The starting design is an antibody Fv, made of heavy-chain (HC) and light-chain (LC) variable domains, that sits on a largely helical surface of a DUF6455 family protein from Paracoccaceae. Every structure here is computed, and every verdict on binding is a prediction from the modeled interface, not a measurement.

Target: MTHPLGDIRHHFMLSQSMAKVIGADLAHAVHEGRLSQQDWSDAVTRCRGCDWAQACEDWLVAQGEADAAAPATCANAALFRRLAS

Starting design: VH: DVQLQESGPSLVKPSQTLSLTCSVTGDLIIFTFESWIRKFPGNRLEYMGFVYNPDDHDYNPSLKSRISITRDTSKNQYYLDLNSVTTEDTATYYCANDLEDYWGQGTLVTVSA VL: DIVLTQSPATLSVTPGNSVSLSCRASQSVDSYLHWYQQKSHESPRLLIKYASRRLSGIPSRFSGSGSGTDFTLSINSVETEDFGMYFCQQDDDDDDTFGGGTKLEIK

The predicted pose of the binder on its target:
């Protein structure tokens, strides 16, 4: 079931943090034409629709700076995996 | 090394529009959460609002009728317009990306006849 | 409209002693409570986000605790560089407000 979108600030932060943990360089992807402004907006909206937000934040904190595989529960796993390759 | 810097007039007359620019270097603003905060004499802080992508914004209800926050991603800048100012709008204005804790240096704007 | 009430308004302390600063919300903000330091002539500096998460580069003598409506910023063994204003901020849902601040000054 769908649920109300999560807080935009929180999910903007979560999406940025996930990209960093997975090793997806967002600025580089934009420079290469692999990520548009609309793609980013869509990614944040997907994250806001996720009900895993608190566990996601805890998971992110636990990863430190190591490159990690995107968790299967992340709504943007496919995007960030593609940008990291 | 992300840097934000406010620019604009330091003196504005009552009933005019206060217009400020925030210039960002070291990061692309499409990946930042663009907001304005002001500090009144007496050290009270007020969150004015933010912009998220070109058409989404959320303004402090007390300012909603007078405020506009916009951005230009090609210039990597965002903007504050505050209409119909009074002396009560005298404050130090900060632009910020509080998701990453980057703040500008602040610019004092005095509203005086 | 969520009101954050900080107390005390002014706190005088001798360097080396420890202090606690209080922030009370008029309704629950869960853990969406953040702490800032602002020294004279400087921009605010985020110390703690989400009640207890200290940012990188912030000395370990700073810690935050609490949830819901009652929050505390603790500073163990205050150093002379710690004097200044401290603000709490909440951003739960579509409401974003700051507390009135606590001035930490030398005794």

Numbering runs sequentially along each chain, and residues without an HC or LC label belong to the target. HC Phe31, in CDR-H1, rests against Leu26, Ala27, Val30, Leu35 and Trp40, while its backbone hydrogen-bonds to Gln16. In CDR-H2, HC Phe50 and HC Tyr52 cover Ile8, with the tyrosine also reaching Phe12. Arg9 is surrounded by HC Phe33, HC Phe50 and HC Leu99, a hydrogen bond from HC Tyr47, and salt bridges from LC Asp91 and LC Asp96. LC Tyr50 lies against His10 and Glu57, and LC Arg53 pairs with Glu57. This design is the first baseline, the best so far, on which substitutions are made and judged.

Round 1 makes HC Asp56→Asn, at a CDR-H2 position with no lasting hold on the target. The variant scores level with the baseline and is not kept. The asparagine only grazes Ser41, and LC Arg53 packs less against Glu57. A charge this peripheral probably matters little.

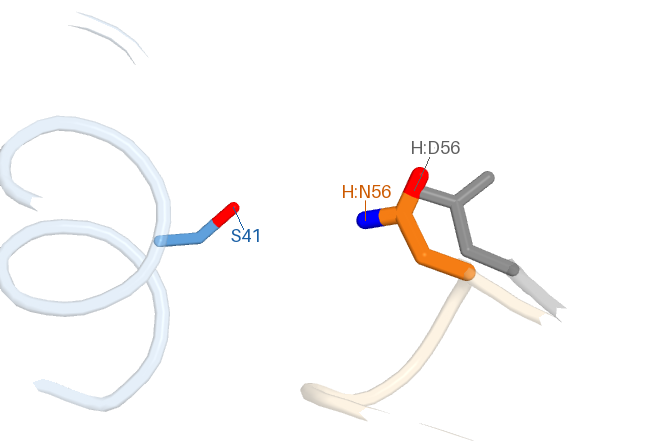
HC Asp56→Asn beside target Ser41, with the old side chain gray, the new one orange and the target blue. These views use one predicted model apiece and draw its polar contacts as dashes; some don't hold up in repeat predictions, and the text doesn't count them.

Round 2 tries HC Ile30→His + LC Arg53→His. The isoleucine has no consistent partner, while the arginine forms the salt bridge to Glu57. Predicted binding is essentially unchanged, and the baseline stays. HC His30 reaches Gln37, but LC His53 lets go of Glu57. The gain may offset the loss, or both may be minor.

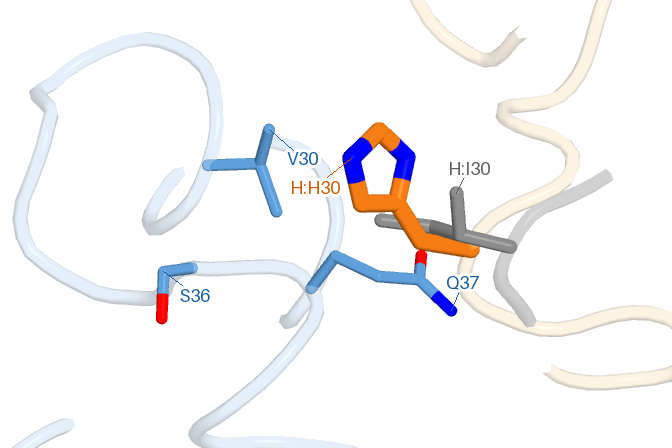
HC Ile30→His near target Val30, Ser36 and Gln37.

Round 3 brings HC Phe31→Leu + HC Thr32→Lys. The phenylalanine occupies the hydrophobic patch around Trp40, and the threonine just brushes Phe12. This design is expected to be a stronger binder and becomes the baseline. The leucine gives up Leu35 but keeps the rest of the patch, and its backbone now hydrogen-bonds to Trp40 as well as Gln16. The lysine only skims Phe12 and Gln16. Nearby, HC Leu28 gains His31 and HC Asn53 bonds to Gln37. A smaller side chain may let the loop settle more snugly, though neither substitution can be credited alone.

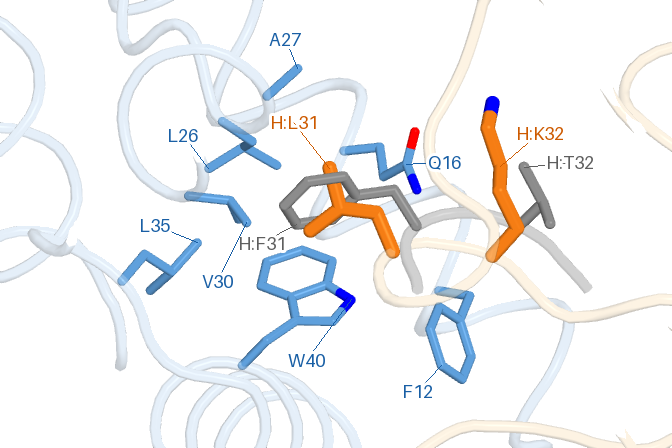
HC Phe31→Leu + HC Thr32→Lys among target Phe12, Gln16, Leu26, Ala27, Val30, Leu35 and Trp40.

In round 4, HC Leu28→Thr replaces a CDR-H1 side chain lying across Ala27, Val30 and His31. The substitution is predicted to destabilize the complex and is dropped. Threonine keeps only a faint touch on Val30, and the backbone bond from HC Leu31 to Trp40 disappears. The leucine's longer, nonpolar side chain probably both covers this helix and steadies the loop.

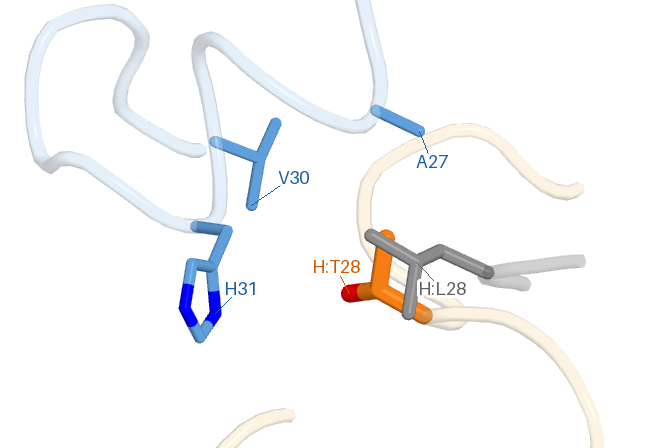
HC Leu28→Thr facing target Ala27, Val30 and His31.

Round 5 combines HC Tyr52→Trp + HC Leu99→Val. The tyrosine covers Ile8 and Phe12, and the CDR-H3 leucine meets Arg9 and Met13. The pair scores below the baseline. Both new residues keep those partners, and the tryptophan adds Ser41 and Val44. However, HC Leu28 leaves Ala27 and Val30, and HC Asn53 loses its bond to the Gln37 backbone. Local gains may be paid for by a poorer fit of neighboring loops.

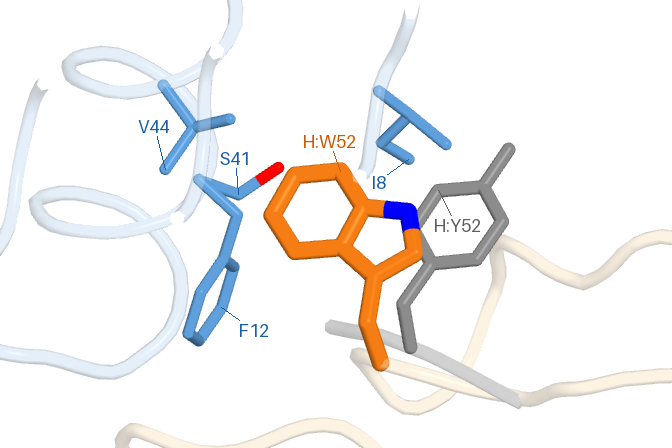
HC Tyr52→Trp with target Ile8, Phe12, Ser41 and Val44.

For round 6 the substitutions are HC Asp55→Pro + LC Tyr32→Lys. The aspartate grazes Gln37, and the CDR-L1 tyrosine leans on His10. A weaker binder is expected, so neither is kept. The proline finds no partner, the lysine merely brushes Asp7, and HC Asn53 again loses the Gln37 backbone. Removing the ring from His10 or stiffening CDR-H2 could each be responsible.

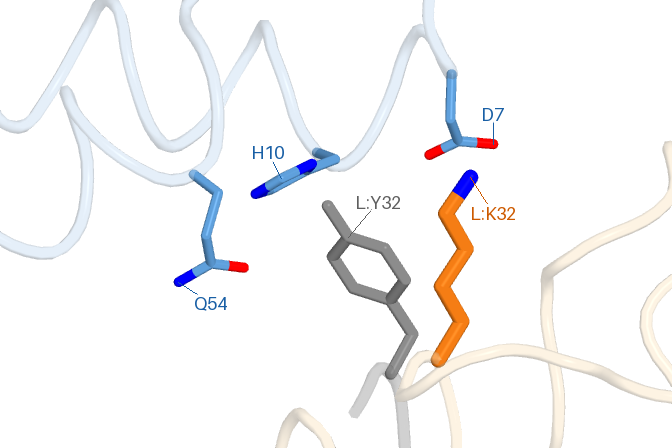
LC Tyr32→Lys near target Asp7, His10 and Gln54.

Round 7 tests HC Phe50→Tyr + LC Tyr32→Asp, changing the ring against Ile8 and Arg9 and the ring against His10. Together they are predicted to destabilize the complex, and the baseline holds. HC Tyr50 makes only glancing contact with Ile8 and Arg9, and LC Asp32 has no dependable contact. The added hydroxyl may fit poorly in close quarters, while aspartate offers histidine no broad face to rest on.

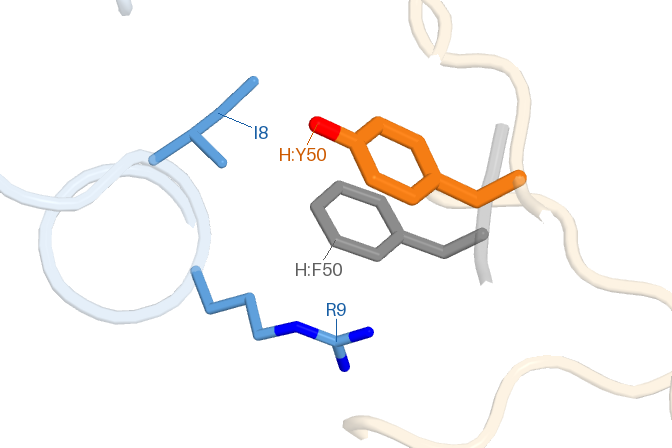
HC Phe50→Tyr beside target Ile8 and Arg9.

Round 8 makes HC Ile30→Met, where the isoleucine in the current baseline touches Gln37. The variant scores above the baseline and replaces it. Methionine spreads across Val30, Ser36 and Gln37, while HC Asn53 trades a hydrogen bond to Gln37 for packing against Trp40 and Ser41. A long, flexible, nonpolar side chain plausibly follows this surface better than isoleucine or the earlier histidine, which each reach only Gln37.

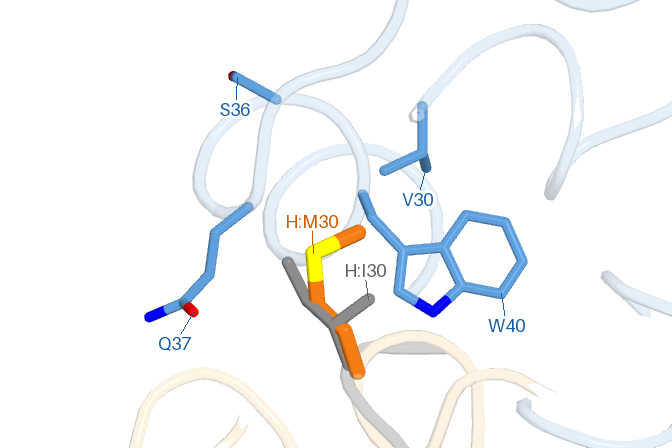
HC Ile30→Met with target Val30, Ser36, Gln37 and Trp40.

Round 9 pairs HC Tyr52→Phe + LC Ser31→Lys. The tyrosine sits on Ile8 and Phe12, and the serine has no regular partner. The design is expected to bind more weakly and is set aside. Phenylalanine keeps the same packing, and the lysine forms a salt bridge with Glu57. Yet HC Asp98 loses its salt bridge to Arg9, HC Pro54 its backbone bond to Gln37, and HC Glu100 its contact with Met13. A new ion pair at the edge apparently cannot make up for these losses.

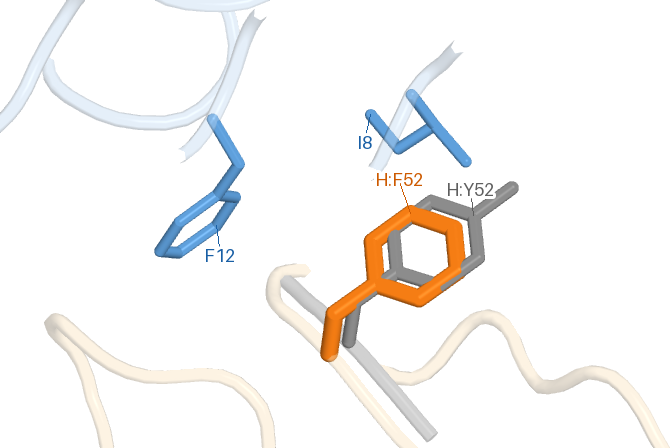
HC Tyr52→Phe against target Ile8 and Phe12.

Round 10 introduces HC Phe33→Asp + HC Asp98→Asn. The phenylalanine spans Arg9, Phe12 and Met13, and the aspartate pairs with Arg9. The result scores far below the baseline. HC Asp33 takes over the salt bridge and HC Asn98 hydrogen-bonds to Arg9, so the arginine still has partners. The ring's cover over Phe12 and Met13 is gone, however, and contacts with Gln37 and Ser41 also slip. Putting a charge in so hydrophobic a spot is a likely cost.

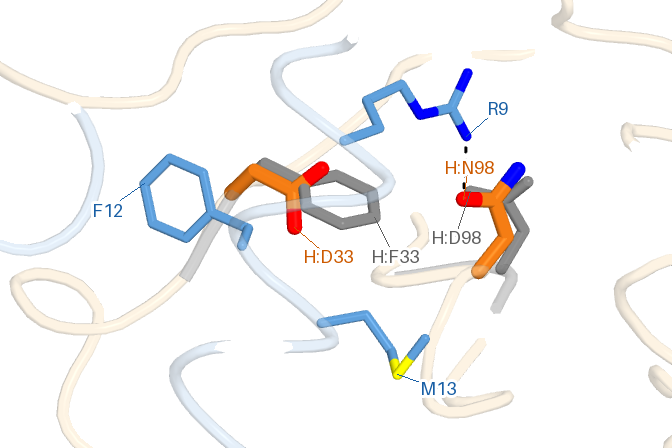
HC Phe33→Asp + HC Asp98→Asn around target Arg9, Phe12 and Met13.

Round 11 takes HC Tyr52→Phe alone, removing just the hydroxyl from the ring on Ile8 and Phe12. This is predicted to destabilize the complex, so tyrosine stays. The phenylalanine adds Trp40 and Val44, but HC Leu31 loses its backbone bond to Trp40 and HC Asn53 comes away from Gln37. The hydroxyl shows no bond to the target, so it may act indirectly, positioning the ring in a way neither phenylalanine nor tryptophan reproduces.

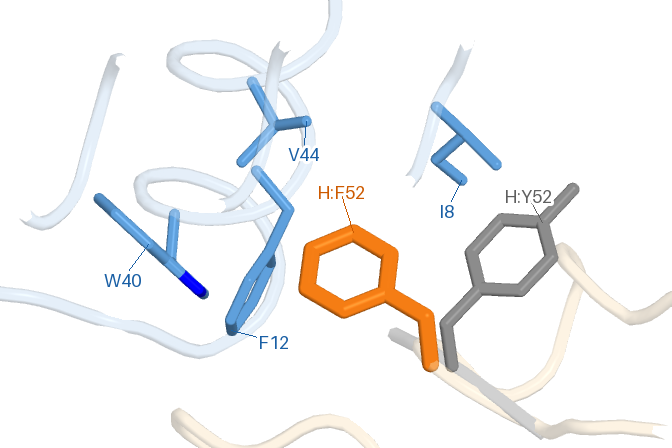
HC Tyr52→Phe with target Ile8, Phe12, Trp40 and Val44.

In round 12, HC Leu99→Ile reshapes a side chain now resting on Met13. The variant is expected to be a weaker binder and is discarded. Isoleucine still meets Met13, while HC Asn53 shifts from Gln37 and Trp40 to a hydrogen bond with Ser41. The local contacts do not explain the drop. Isoleucine and the earlier valine both branch next to the backbone, which may suit this loop less well.

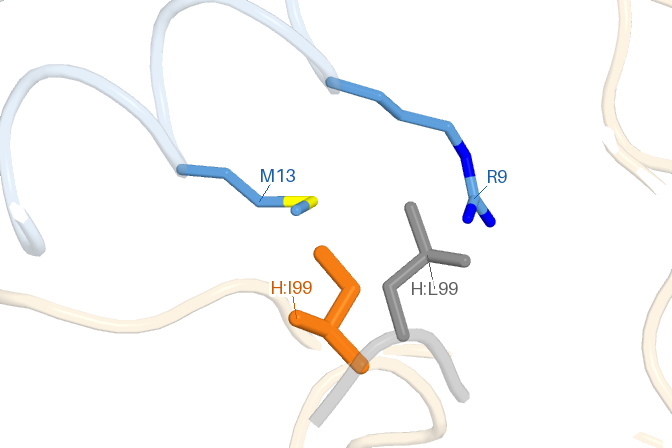
HC Leu99→Ile near target Arg9 and Met13.

Round 13 applies HC Leu31→Trp + HC Asn53→Tyr. The leucine fills the hydrophobic patch, with backbone bonds to Gln16 and Trp40. The asparagine lies along Gln37, Trp40 and Ser41 and bonds to the Gln37 backbone. A much weaker binder is predicted, and both are rejected. Tryptophan still touches the patch and tyrosine still touches Gln37, but those hydrogen bonds vanish and HC Leu28 lifts off its helix. The bulky rings probably hold the loops too far out.

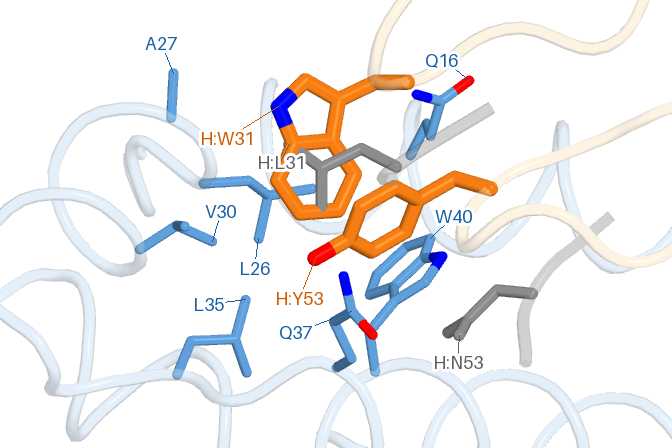
HC Leu31→Trp + HC Asn53→Tyr among target Gln16, Leu26, Ala27, Val30, Leu35, Gln37 and Trp40.

Round 14 makes HC Phe33→Gly + HC Glu100→Leu, altering the ring over Arg9, Phe12 and Met13 and a CDR-H3 glutamate that also touches Met13. The pair is predicted to destabilize the complex severely and is not kept. Glycine scarcely reaches Phe12, and the leucine makes no lasting contact. HC Phe50 and HC Asp98 pick up Phe12, while HC Leu28 loses Val30 and His31. The interface seems to rearrange around the gap without repairing it.

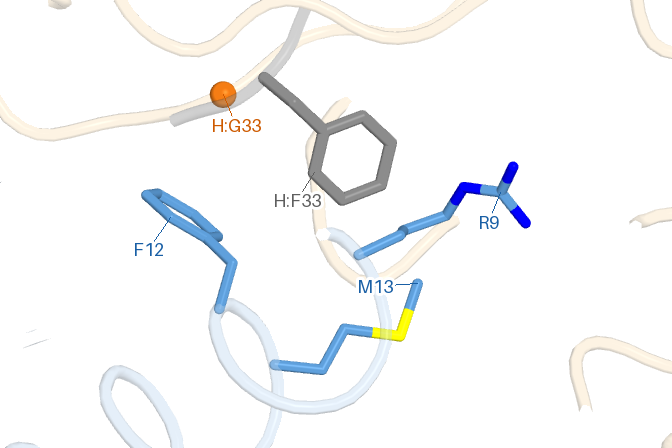
HC Phe33→Gly facing target Arg9, Phe12 and Met13.

Round 15 joins HC Tyr52→Phe + LC Tyr32→Trp. The HC tyrosine covers Ile8 and Phe12, and the LC tyrosine now both packs against and hydrogen-bonds to His10. This design falls far below the baseline in score. Phenylalanine extends to Trp40, Ser41 and Val44, but HC Leu28, HC Asn53 and HC Pro54 all lose contacts. Tryptophan stays on His10 without the hydrogen bond. The drop exceeds that of round 11, suggesting that the LC substitution adds a cost of its own.

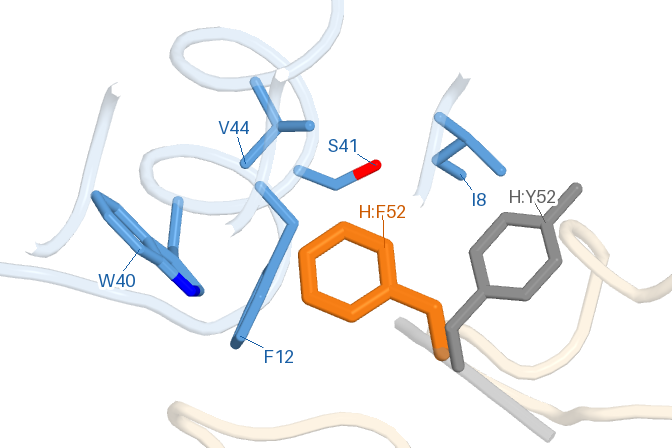
HC Tyr52→Phe with target Ile8, Phe12, Trp40, Ser41 and Val44.

Round 16 tries HC Glu34→Trp + HC Glu100→Asp. The first glutamate has no stable target contact, and the second touches Met13. The pair is predicted to stabilize the complex and becomes the baseline. The tryptophan also stays off the target, and the aspartate keeps Met13. HC Pro54 gains packing on Gln37, while HC Asn53 leaves Gln37 and Trp40 to bond with Ser41. That same asparagine shift accompanies a drop in round 12, so the contacts give no clear explanation. Better packing within the antibody is one possibility.

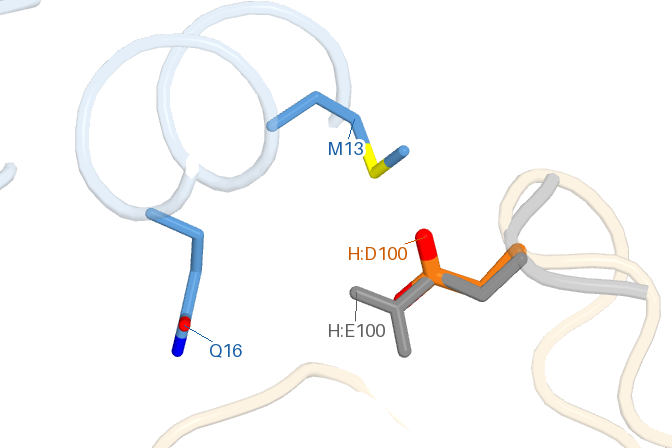
HC Glu100→Asp near target Met13 and Gln16.

Round 17 makes HC Phe33→Leu, where the ring now lies on Arg9 and Phe12. The variant scores below the baseline, and phenylalanine stays. Leucine keeps both partners and adds Ile8, while Met13 exchanges HC Asp100 for LC Tyr50. Nonpolar character alone seems insufficient, perhaps because a flat aromatic face suits arginine and phenylalanine better.

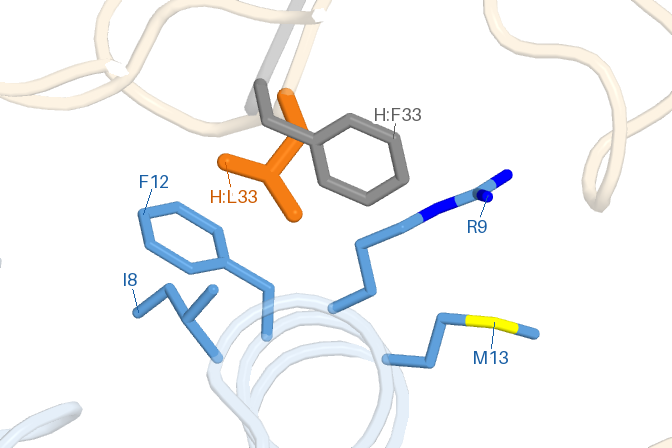
HC Phe33→Leu with target Ile8, Arg9, Phe12 and Met13.

The best design is the round 16 baseline, carrying HC Ile30→Met + HC Phe31→Leu + HC Thr32→Lys + HC Glu34→Trp + HC Glu100→Asp. It is expected to be a much stronger binder than the start, and its interface is modeled with confidence.

Final design: VH: DVQLQESGPSLVKPSQTLSLTCSVTGDLIMLKFWSWIRKFPGNRLEYMGFVYNPDDHDYNPSLKSRISITRDTSKNQYYLDLNSVTTEDTATYYCANDLDDYWGQGTLVTVSA VL: DIVLTQSPATLSVTPGNSVSLSCRASQSVDSYLHWYQQKSHESPRLLIKYASRRLSGIPSRFSGSGSGTDFTLSINSVETEDFGMYFCQQDDDDDDTFGGGTKLEIK

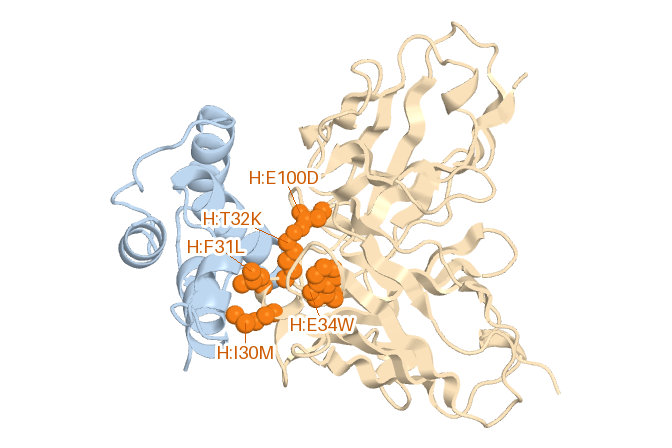
The whole final complex, with the target pale blue, the binder pale orange and side chains that differ from the start as orange spheres.

Against this target, the predictions favor moderately sized nonpolar side chains in CDR-H1: HC Leu28 along Ala27, Val30 and His31, HC Met30 across Val30 and Gln37, and HC Leu31 in the Trp40 patch, close enough for its backbone to bond with Gln16 and Trp40. Around Ile8, Arg9 and Phe12 they favor aromatic rings, specifically HC Phe33, HC Phe50 and HC Tyr52. Arg9 also keeps its polar partners, HC Tyr47, LC Asp91 and LC Asp96, though these go untested. HC Leu99 suits Met13, LC Tyr32 offers His10 both a ring and a hydrogen bond, and a small polar residue such as HC Asn53 fits beside Ser41.

The predictions argue against shortening HC Leu28, losing the ring of HC Phe33, replacing HC Tyr52 with another aromatic, branching near the backbone at HC position 99, and crowding HC positions 31 and 53 together with large rings. Salt bridges to Glu57 show no clear benefit. An added contact is worth judging across the whole interface, since it often comes with lost packing or hydrogen bonds in a neighboring loop.